Target, a transcriptional repressor from a Thorarchaeota archaeon (possibly a single domain of it): MMDLEEVTKRIRWSRHRATPQRLAVYEALCNAGSHPTVTEIYECARRRDPTISLATVYKTLQLFLDIGIVREMGYRNGSTRYDPEMAVHLNLVCIKCGCVDDYEVDLADTLSDVSARTGFLIREHRFEIHGVCSKCKLHTQTYPSRSCSNAVGRGSVVD

Starting design, a 63-residue minibinder: MDLSYEMEFGDLKIVEGFDEDGNWVVEVWKNGEVVWRAVTDADDFDRSNELVKKAYEIVKALQ

Structure prediction before any mutation:
């Protein structure tokens, strides 16, 4: 999560005003618990600023998505949730069985550096790593005869 | 609308949300009936905040 000085800088770099209400929405997002909805963020924000409207909170969250300091997550109940942690889920794609696993990684500093150095407005990012999953790797080591592979197996199974 | 919020004050409530046209609506309800309603552009943050403040004032006056 970013401190407010960095949030202010990111808002201004996108040519928007870093208003007290926008900063209060970011603080509310960080204090509203795990993966809050817009109404949960609103409830937190209005405890500090009772005059804030839900429209202001919603539109500020849209700005945060657009400038890449917050990401959104969907749940199957249809409620959008927000996360100020810019940790990225890598998609680990097995080239043997096609399974897809997720691995959480924090790239917030890297993405911030990209924006700062290039001026690029990051709207979304997706990272995939293609390889061999643990199950397929064990199959190759333990039972390579099924593969009939073009490569020489170097299984080190101790019999 | 997917986005709405209700605040209850006894037999009164304040409701905020988008209407079907995407405008921001603030209402005061009494006993299940709308007794005050105002609409603004959702991008007009100053106006939308003023409508919430006005709704609180109306609730206080009706209590």
């Amino acid at each position: 999560m970013m401190d407010l000085e960095e949030v202010t800088k990111r808002i201004r770099w996108s040519r928007h005003r870093a208003t007290p209400q926008r900063l209060a929405v970011y603080e509310a997002l960080c204090n509203a618990g795990s993966h809050p909805t817009v109404t949960e963020i609103y409830e937190c924000a209005r405890r500090r600023d009772p005059t804030i409207s839900l429209a202001t909170v919603y539109k500020t969250l849209q700005l945060f998505l657009d400038i890449g300091i917050v990401r959104e997550m969907g749940y199957r109940n249809g409620s959008t949730r927000y996360d100020p942690e810019m940790a990225v889920h890598l998609n680990l794609v097995c080239i043997k069985c096609g399974c897809v696993d997720d691995y959480e990684v924090d790239l917030a500093d890297t993405l911030s550096d990209v924006s700062a150095r290039t001026g690029f407005l990051i709207r979304e990012h997706r990272f995939e790593i293609h390889g061999v999953c643990s199950k397929c790797k064990l199959h190759t080591q333990t039972y390579p005869s099924r593969s009939c592979s073009n490569a020489v197996g170097r299984g080190s199974v101790v019999d | 609308m997917d986005l709405s919020y209700e605040m209850e004050f006894g037999d009164l409530k304040i409701v905020e949300g988008f209407d079907e046209d995407g405008n921001w609506v603030v209402e005061v309800w009494k006993n299940g009936e709308v007794v005050w309603r105002a609409v603004t552009d959702a991008d007009d943050f100053d106006r939308s905040n003023e409508l919430v403040k006005k709704a609180y004032e109306i609730v206080k006056a009706l209590q």

The site on the target comprises the helical residues Q21, V38, T39, Y42, E43 and R46, a loop from P50 to S53, and the helix that follows, with L54, A55, T56, Y58 and K59. The binder meets it with three strands, a helix and their loops. Every structure and binding outcome here is computed, and nothing has been measured.

Round 1 tries L3V in a binder loop, where the leucine rests against target V38, L54 and Y58. The replacement is predicted to be deleterious. The variant cannot be placed on the target with confidence, so its contacts are unknown. Valine may be too short to reach across this hydrophobic patch.

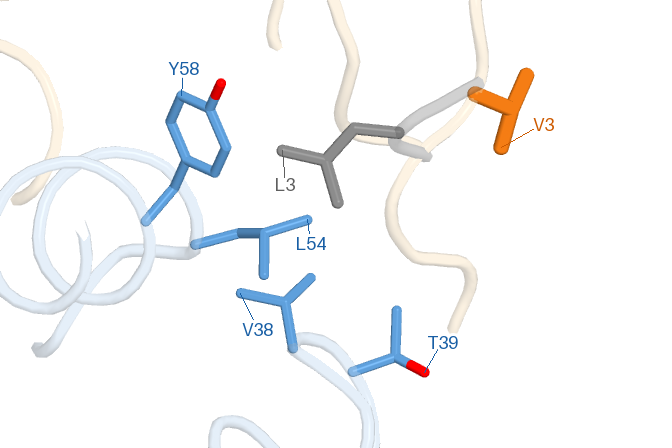
Binder L3V laid onto the earlier design's pose near target V38, T39, L54 and Y58, with the old side chain gray, the new one orange and target residues blue. Each close-up shows one of several predicted models, with close polar atoms joined by dashes; the text follows the consensus of the predictions, so the two can differ.

Round 2 makes E16Q on the binder's second strand, where the glutamate hydrogen bonds to target Y42 and the backbone of target L54. Computed binding goes up, and this becomes the best design so far. Q16 keeps both bonds, and binder D43 gains side-chain contact with target K59. A neutral amide probably costs less to bury than a carboxylate, and it can donate hydrogen bonds as well as accept them.

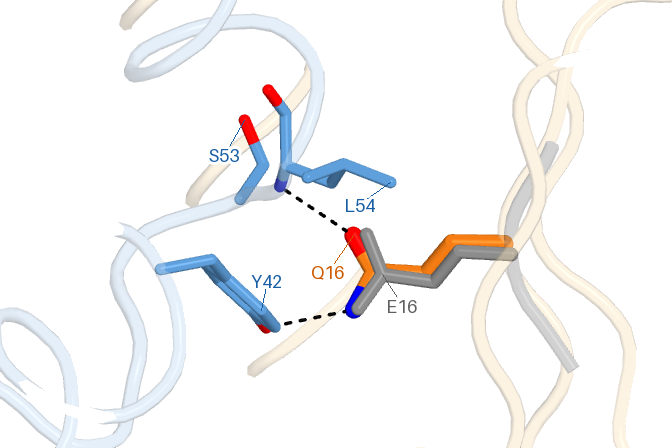
Binder E16Q with target Y42, S53 and L54.

Round 3, with Q16 in place, tests L3F. In this model the leucine touches target L54 and Y58. The variant is expected to be a weaker binder. F3 reaches target V38 and Y58 but leaves L54, which binder Q16 now touches. Since valine also fares worse, the patch seems to select for leucine's size and shape as well as its hydrophobicity.

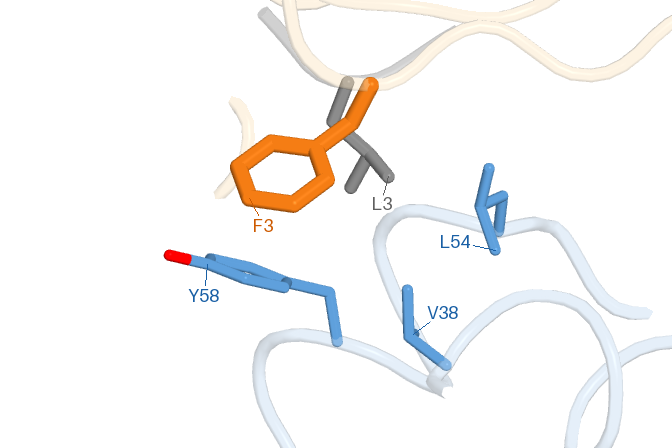
Binder L3F with target V38, L54 and Y58.

Round 4 introduces Y56K in the binder's helix, where the tyrosine hydrogen bonds to the backbone of target P50. It is computed to be unfavorable. No reliable bound arrangement emerges, but one possible cause is repulsion between the lysine and nearby target R46.

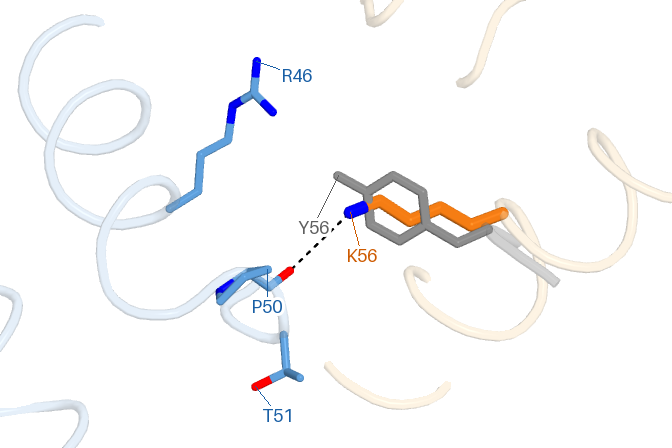
Binder Y56K with target R46, P50 and T51.

Round 5 tries D43Y in a binder loop, where the aspartate lies against target K59 and forms a salt bridge with it. Computed binding goes down. Y43 still touches K59 and hydrogen bonds to it, and binder L3 regains target V38. A neutral hydroxyl is apparently a poor substitute for the charge pair.

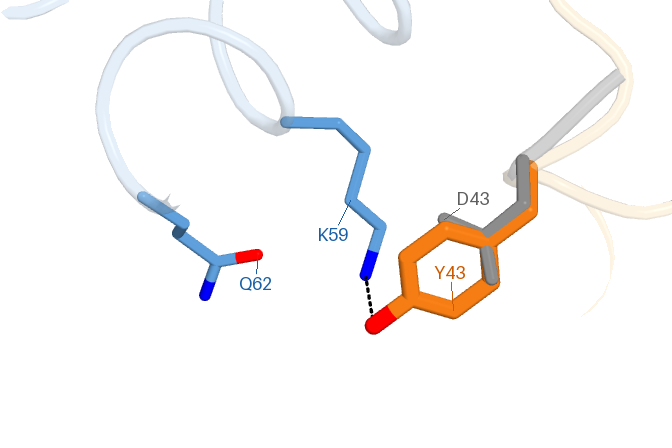
Binder D43Y with target K59 and Q62.

Round 6 makes F18K on the binder's second strand, replacing a ring that leans on target Y58. This is predicted to be strongly deleterious. The model finds no dependable placement for the variant. Lysine gives up an aromatic surface and brings positive charge toward target K59, and either could be responsible.

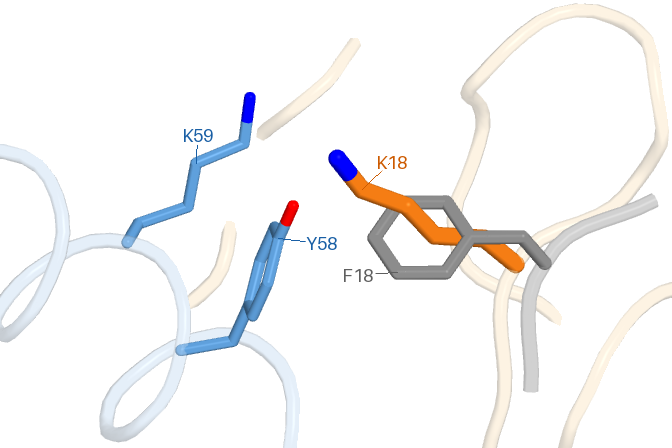
Binder F18K laid onto the earlier design's pose, with target Y58 and K59.

Round 7 tests Y5I on the binder's first strand. The tyrosine lies across target T39, Y42 and E43 and hydrogen bonds to E43 and R46. The replacement is computed to be unfavorable. I5 keeps Y42 and picks up target L54, but loses T39 and the polar contacts. The position probably needs both the ring's reach and its hydroxyl.

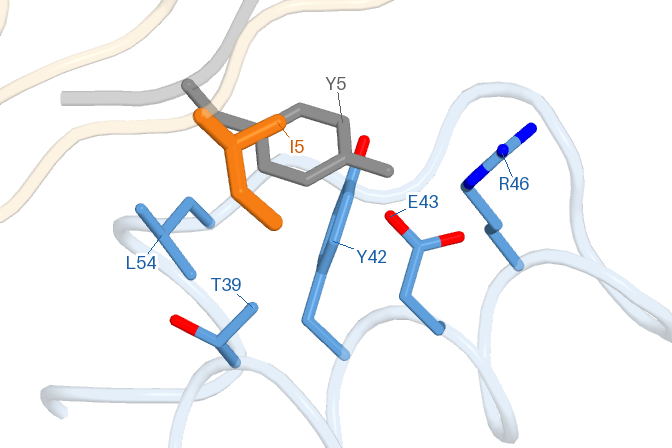
Binder Y5I with target T39, Y42, E43, R46 and L54.

Round 8 tries Y5D, replacing the same tyrosine that spans target T39, Y42, E43 and R46. The variant is expected to be a much weaker binder. Its position on the target is too uncertain to read contacts from. Aspartate lacks even the nonpolar surface that isoleucine offers, and its charge may be repelled by target E43.

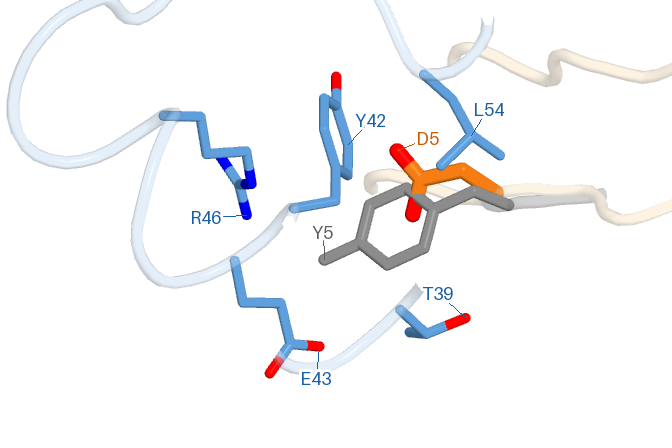
Binder Y5D laid onto the earlier design's pose, with target T39, Y42, E43, R46 and L54.

Round 9 makes A42E in a binder loop, where the alanine only grazes target A55 and K59. It is predicted to be neutral and is not kept. E42 hydrogen bonds to K59 through the backbone, with no salt bridge. Binder Q16 gains contact with target L54, while binder D43 loses its close fit against K59. The new carboxylate seems to add little beside the existing D43 charge pair.

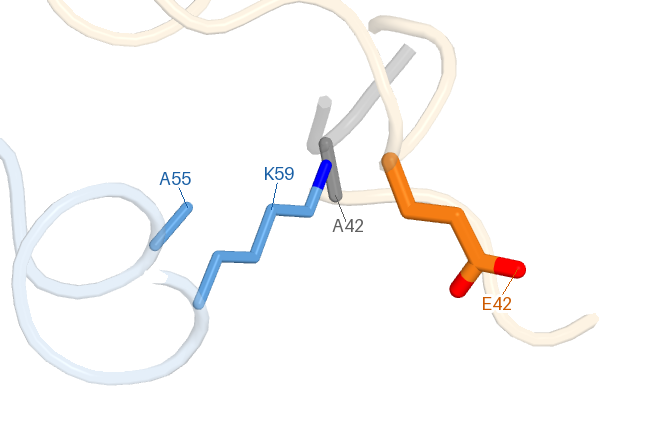
Binder A42E with target A55 and K59.

Round 10 tests N49D in the binder's helix. The asparagine hydrogen bonds to target Q21, T56 and both the side chain and backbone of S53. Computed binding stays about level, so N49 remains. D49 keeps the bonds to S53 and T56, loses Q21 and touches target I52. Binder S48 loses its bond to S53, and binder L3 touches target V38. The hydroxyls of S53 and T56 can probably partner either an amide or a carboxylate.

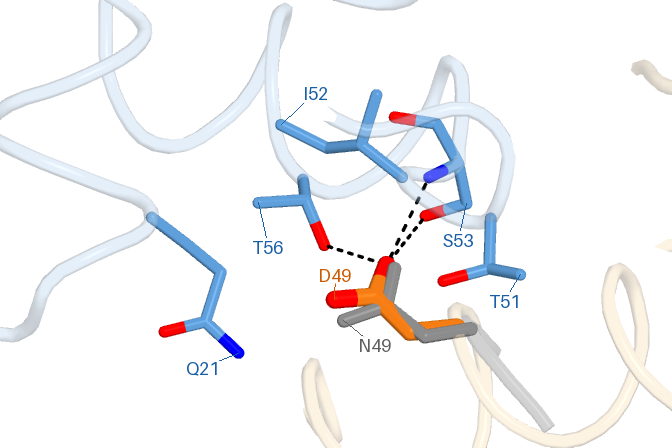
Binder N49D with target Q21, T51, I52, S53 and T56.

Round 11 introduces Q16M, replacing the binder amide that bonds to target Y42 and the L54 backbone. Computed binding goes down sharply. The variant has no trustworthy docked position. Methionine is similar in size to glutamine but cannot make the same hydrogen bonds, which suggests that filling the space is not enough.

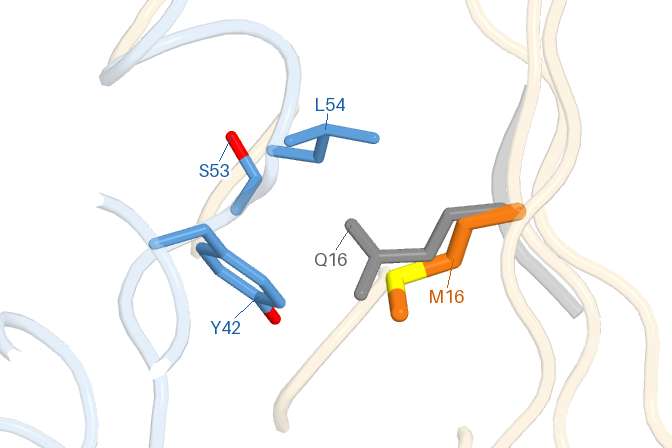
Binder Q16M laid onto the earlier design's pose, with target Y42, S53 and L54.

Round 12 tries Q16Y, again in place of the glutamine linked to target Y42 and L54. It is computed to be strongly unfavorable. The binding geometry is again unresolved. Tyrosine can hydrogen bond, but its bulky ring probably cannot put the hydroxyl where the tips of glutamine and glutamate sit.

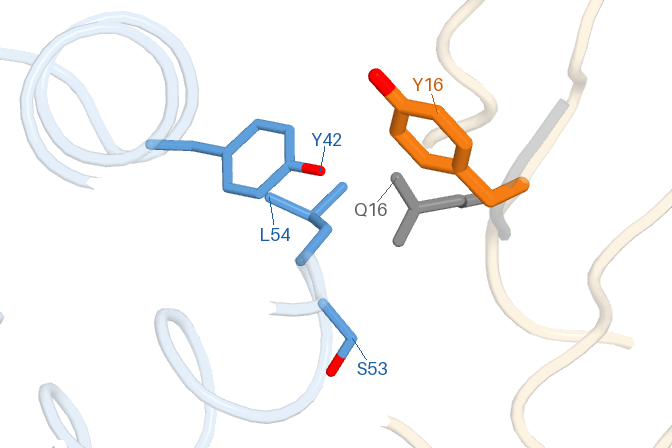
Binder Q16Y laid onto the earlier design's pose, with target Y42, S53 and L54.

Round 13 makes Y56Q, replacing the binder tyrosine that bonds to the backbone of target P50. The replacement is predicted to be neutral and is set aside. Q56 makes the same bond, while binder Y5 loses its bond to target R46. The ring at position 56 appears to be dispensable.

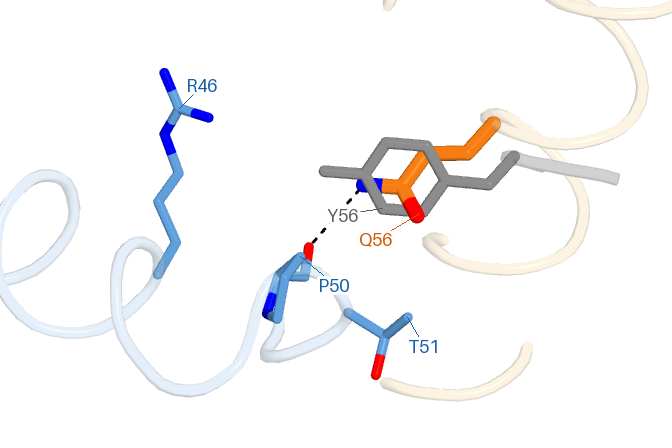
Binder Y56Q with target R46, P50 and T51.

Round 14 tests F45L in the binder's helix, where the phenylalanine sits against target T56 and K59. It is predicted to be strongly beneficial, and the variant becomes the best design so far. L45 keeps both contacts and adds target A55, although binder D43 no longer nestles against K59. The smaller, branched side chain may fit this face of the target helix more closely than a flat ring does.

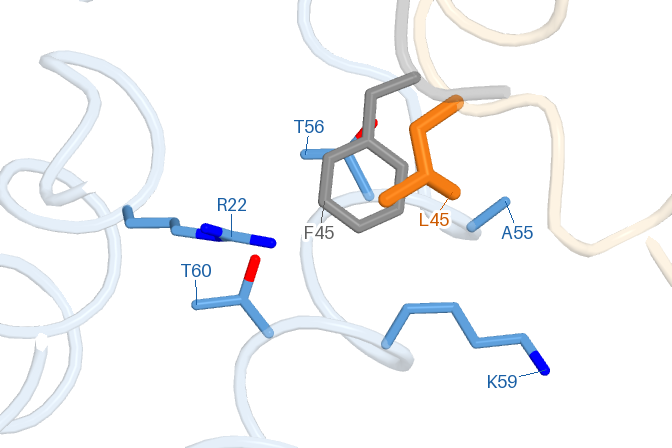
Binder F45L with target R22, A55, T56, K59 and T60.

Round 15 applies Y56K to the design carrying Q16 and L45, in which the tyrosine still bonds to the backbone of target P50. The variant is expected to be a weaker binder. This time the contacts can be read, and K56 keeps the bond to P50, so that bond does not explain the decline. As glutamine is tolerated, positive charge near target R46 is the likelier cause.

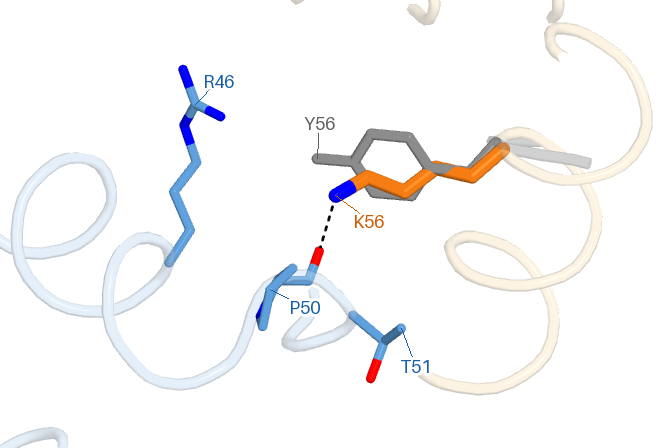
Binder Y56K with target R46, P50 and T51.

Round 16 tries W24F on the binder's third strand, where the tryptophan covers target L54 and A55. Computed binding goes up, making this the best design so far. F24 touches target S53 and A55. Binder Q16 and F18 now reach target L54, and binder Y5 lies against target R46. The smaller ring probably lets its neighbors settle closer to the target.

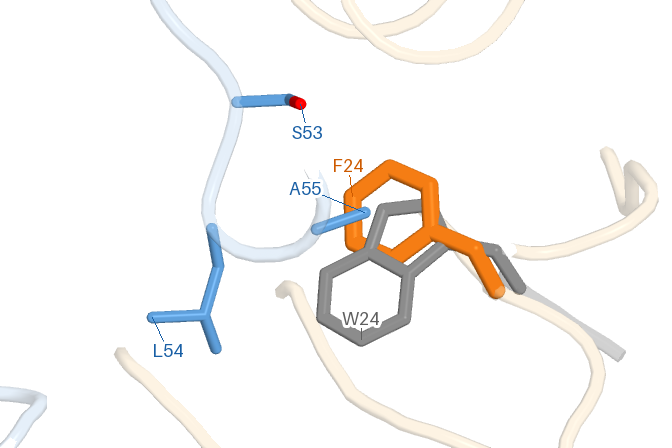
Binder W24F with target S53, L54 and A55.

Round 17 makes Y56F. The binder's tyrosine now rests on target P50 as well as bonding to its backbone. The replacement is predicted to be neutral, and Y56 stays. F56 loses the hydrogen bond and touches target T51 instead. Together with the glutamine and lysine results, this suggests that avoiding positive charge here matters more than the bond to P50.

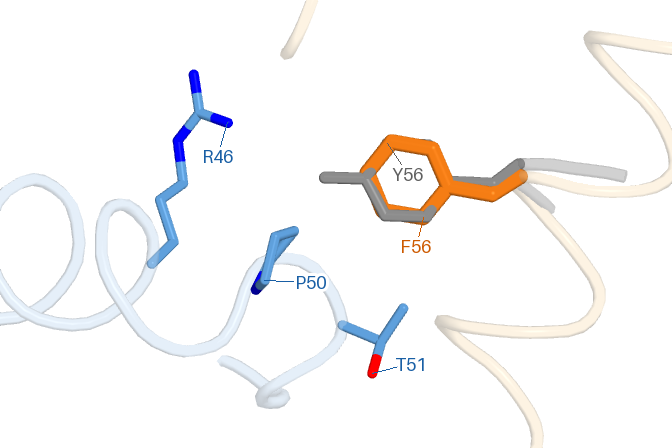
Binder Y56F with target R46, P50 and T51.

The best design overall carries E16Q, F45L and W24F: MDLSYEMEFGDLKIVQGFDEDGNFVVEVWKNGEVVWRAVTDADDLDRSNELVKKAYEIVKALQ

It is expected to be a much stronger binder than the starting design, and its interface is modelled with confidence.

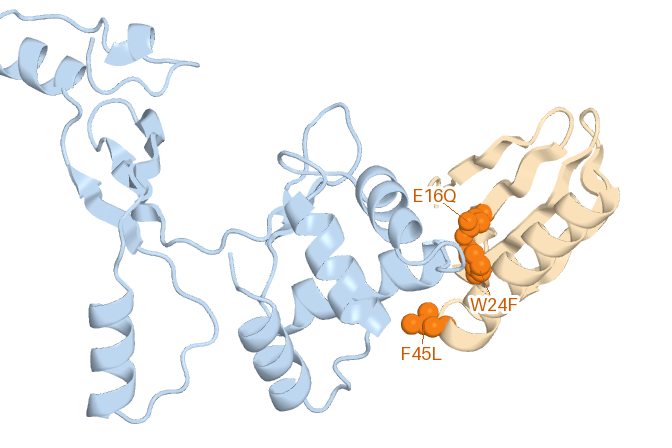
The final complex, with the target pale blue, the binder pale orange and the side chains that differ from the start as orange spheres.

Against this target, the predictions favor well-fitted hydrophobic side chains around target V38, L54, A55, T56 and Y58. On the binder, that means leucine at 3, leucine at 45 and phenylalanine at 24, with larger rings doing worse at all three and valine doing worse at 3. Phenylalanine at 18, which ends up against target L54 and A55, is much preferred to lysine.

The favored polar anchors are glutamine at 16 for target Y42 and the L54 backbone, tyrosine at 5 for target E43 and R46, and aspartate at 43 for target K59. Binder position 49 accepts asparagine or aspartate facing target S53 and T56, position 42 accepts alanine or glutamate, and position 56 accepts tyrosine, glutamine or phenylalanine. The predictions argue most strongly against methionine or tyrosine at 16, aspartate at 5 and lysine at 18. They also disfavor lysine at 56, isoleucine at 5, and trading the salt bridge at 43 for a tyrosine's hydrogen bond.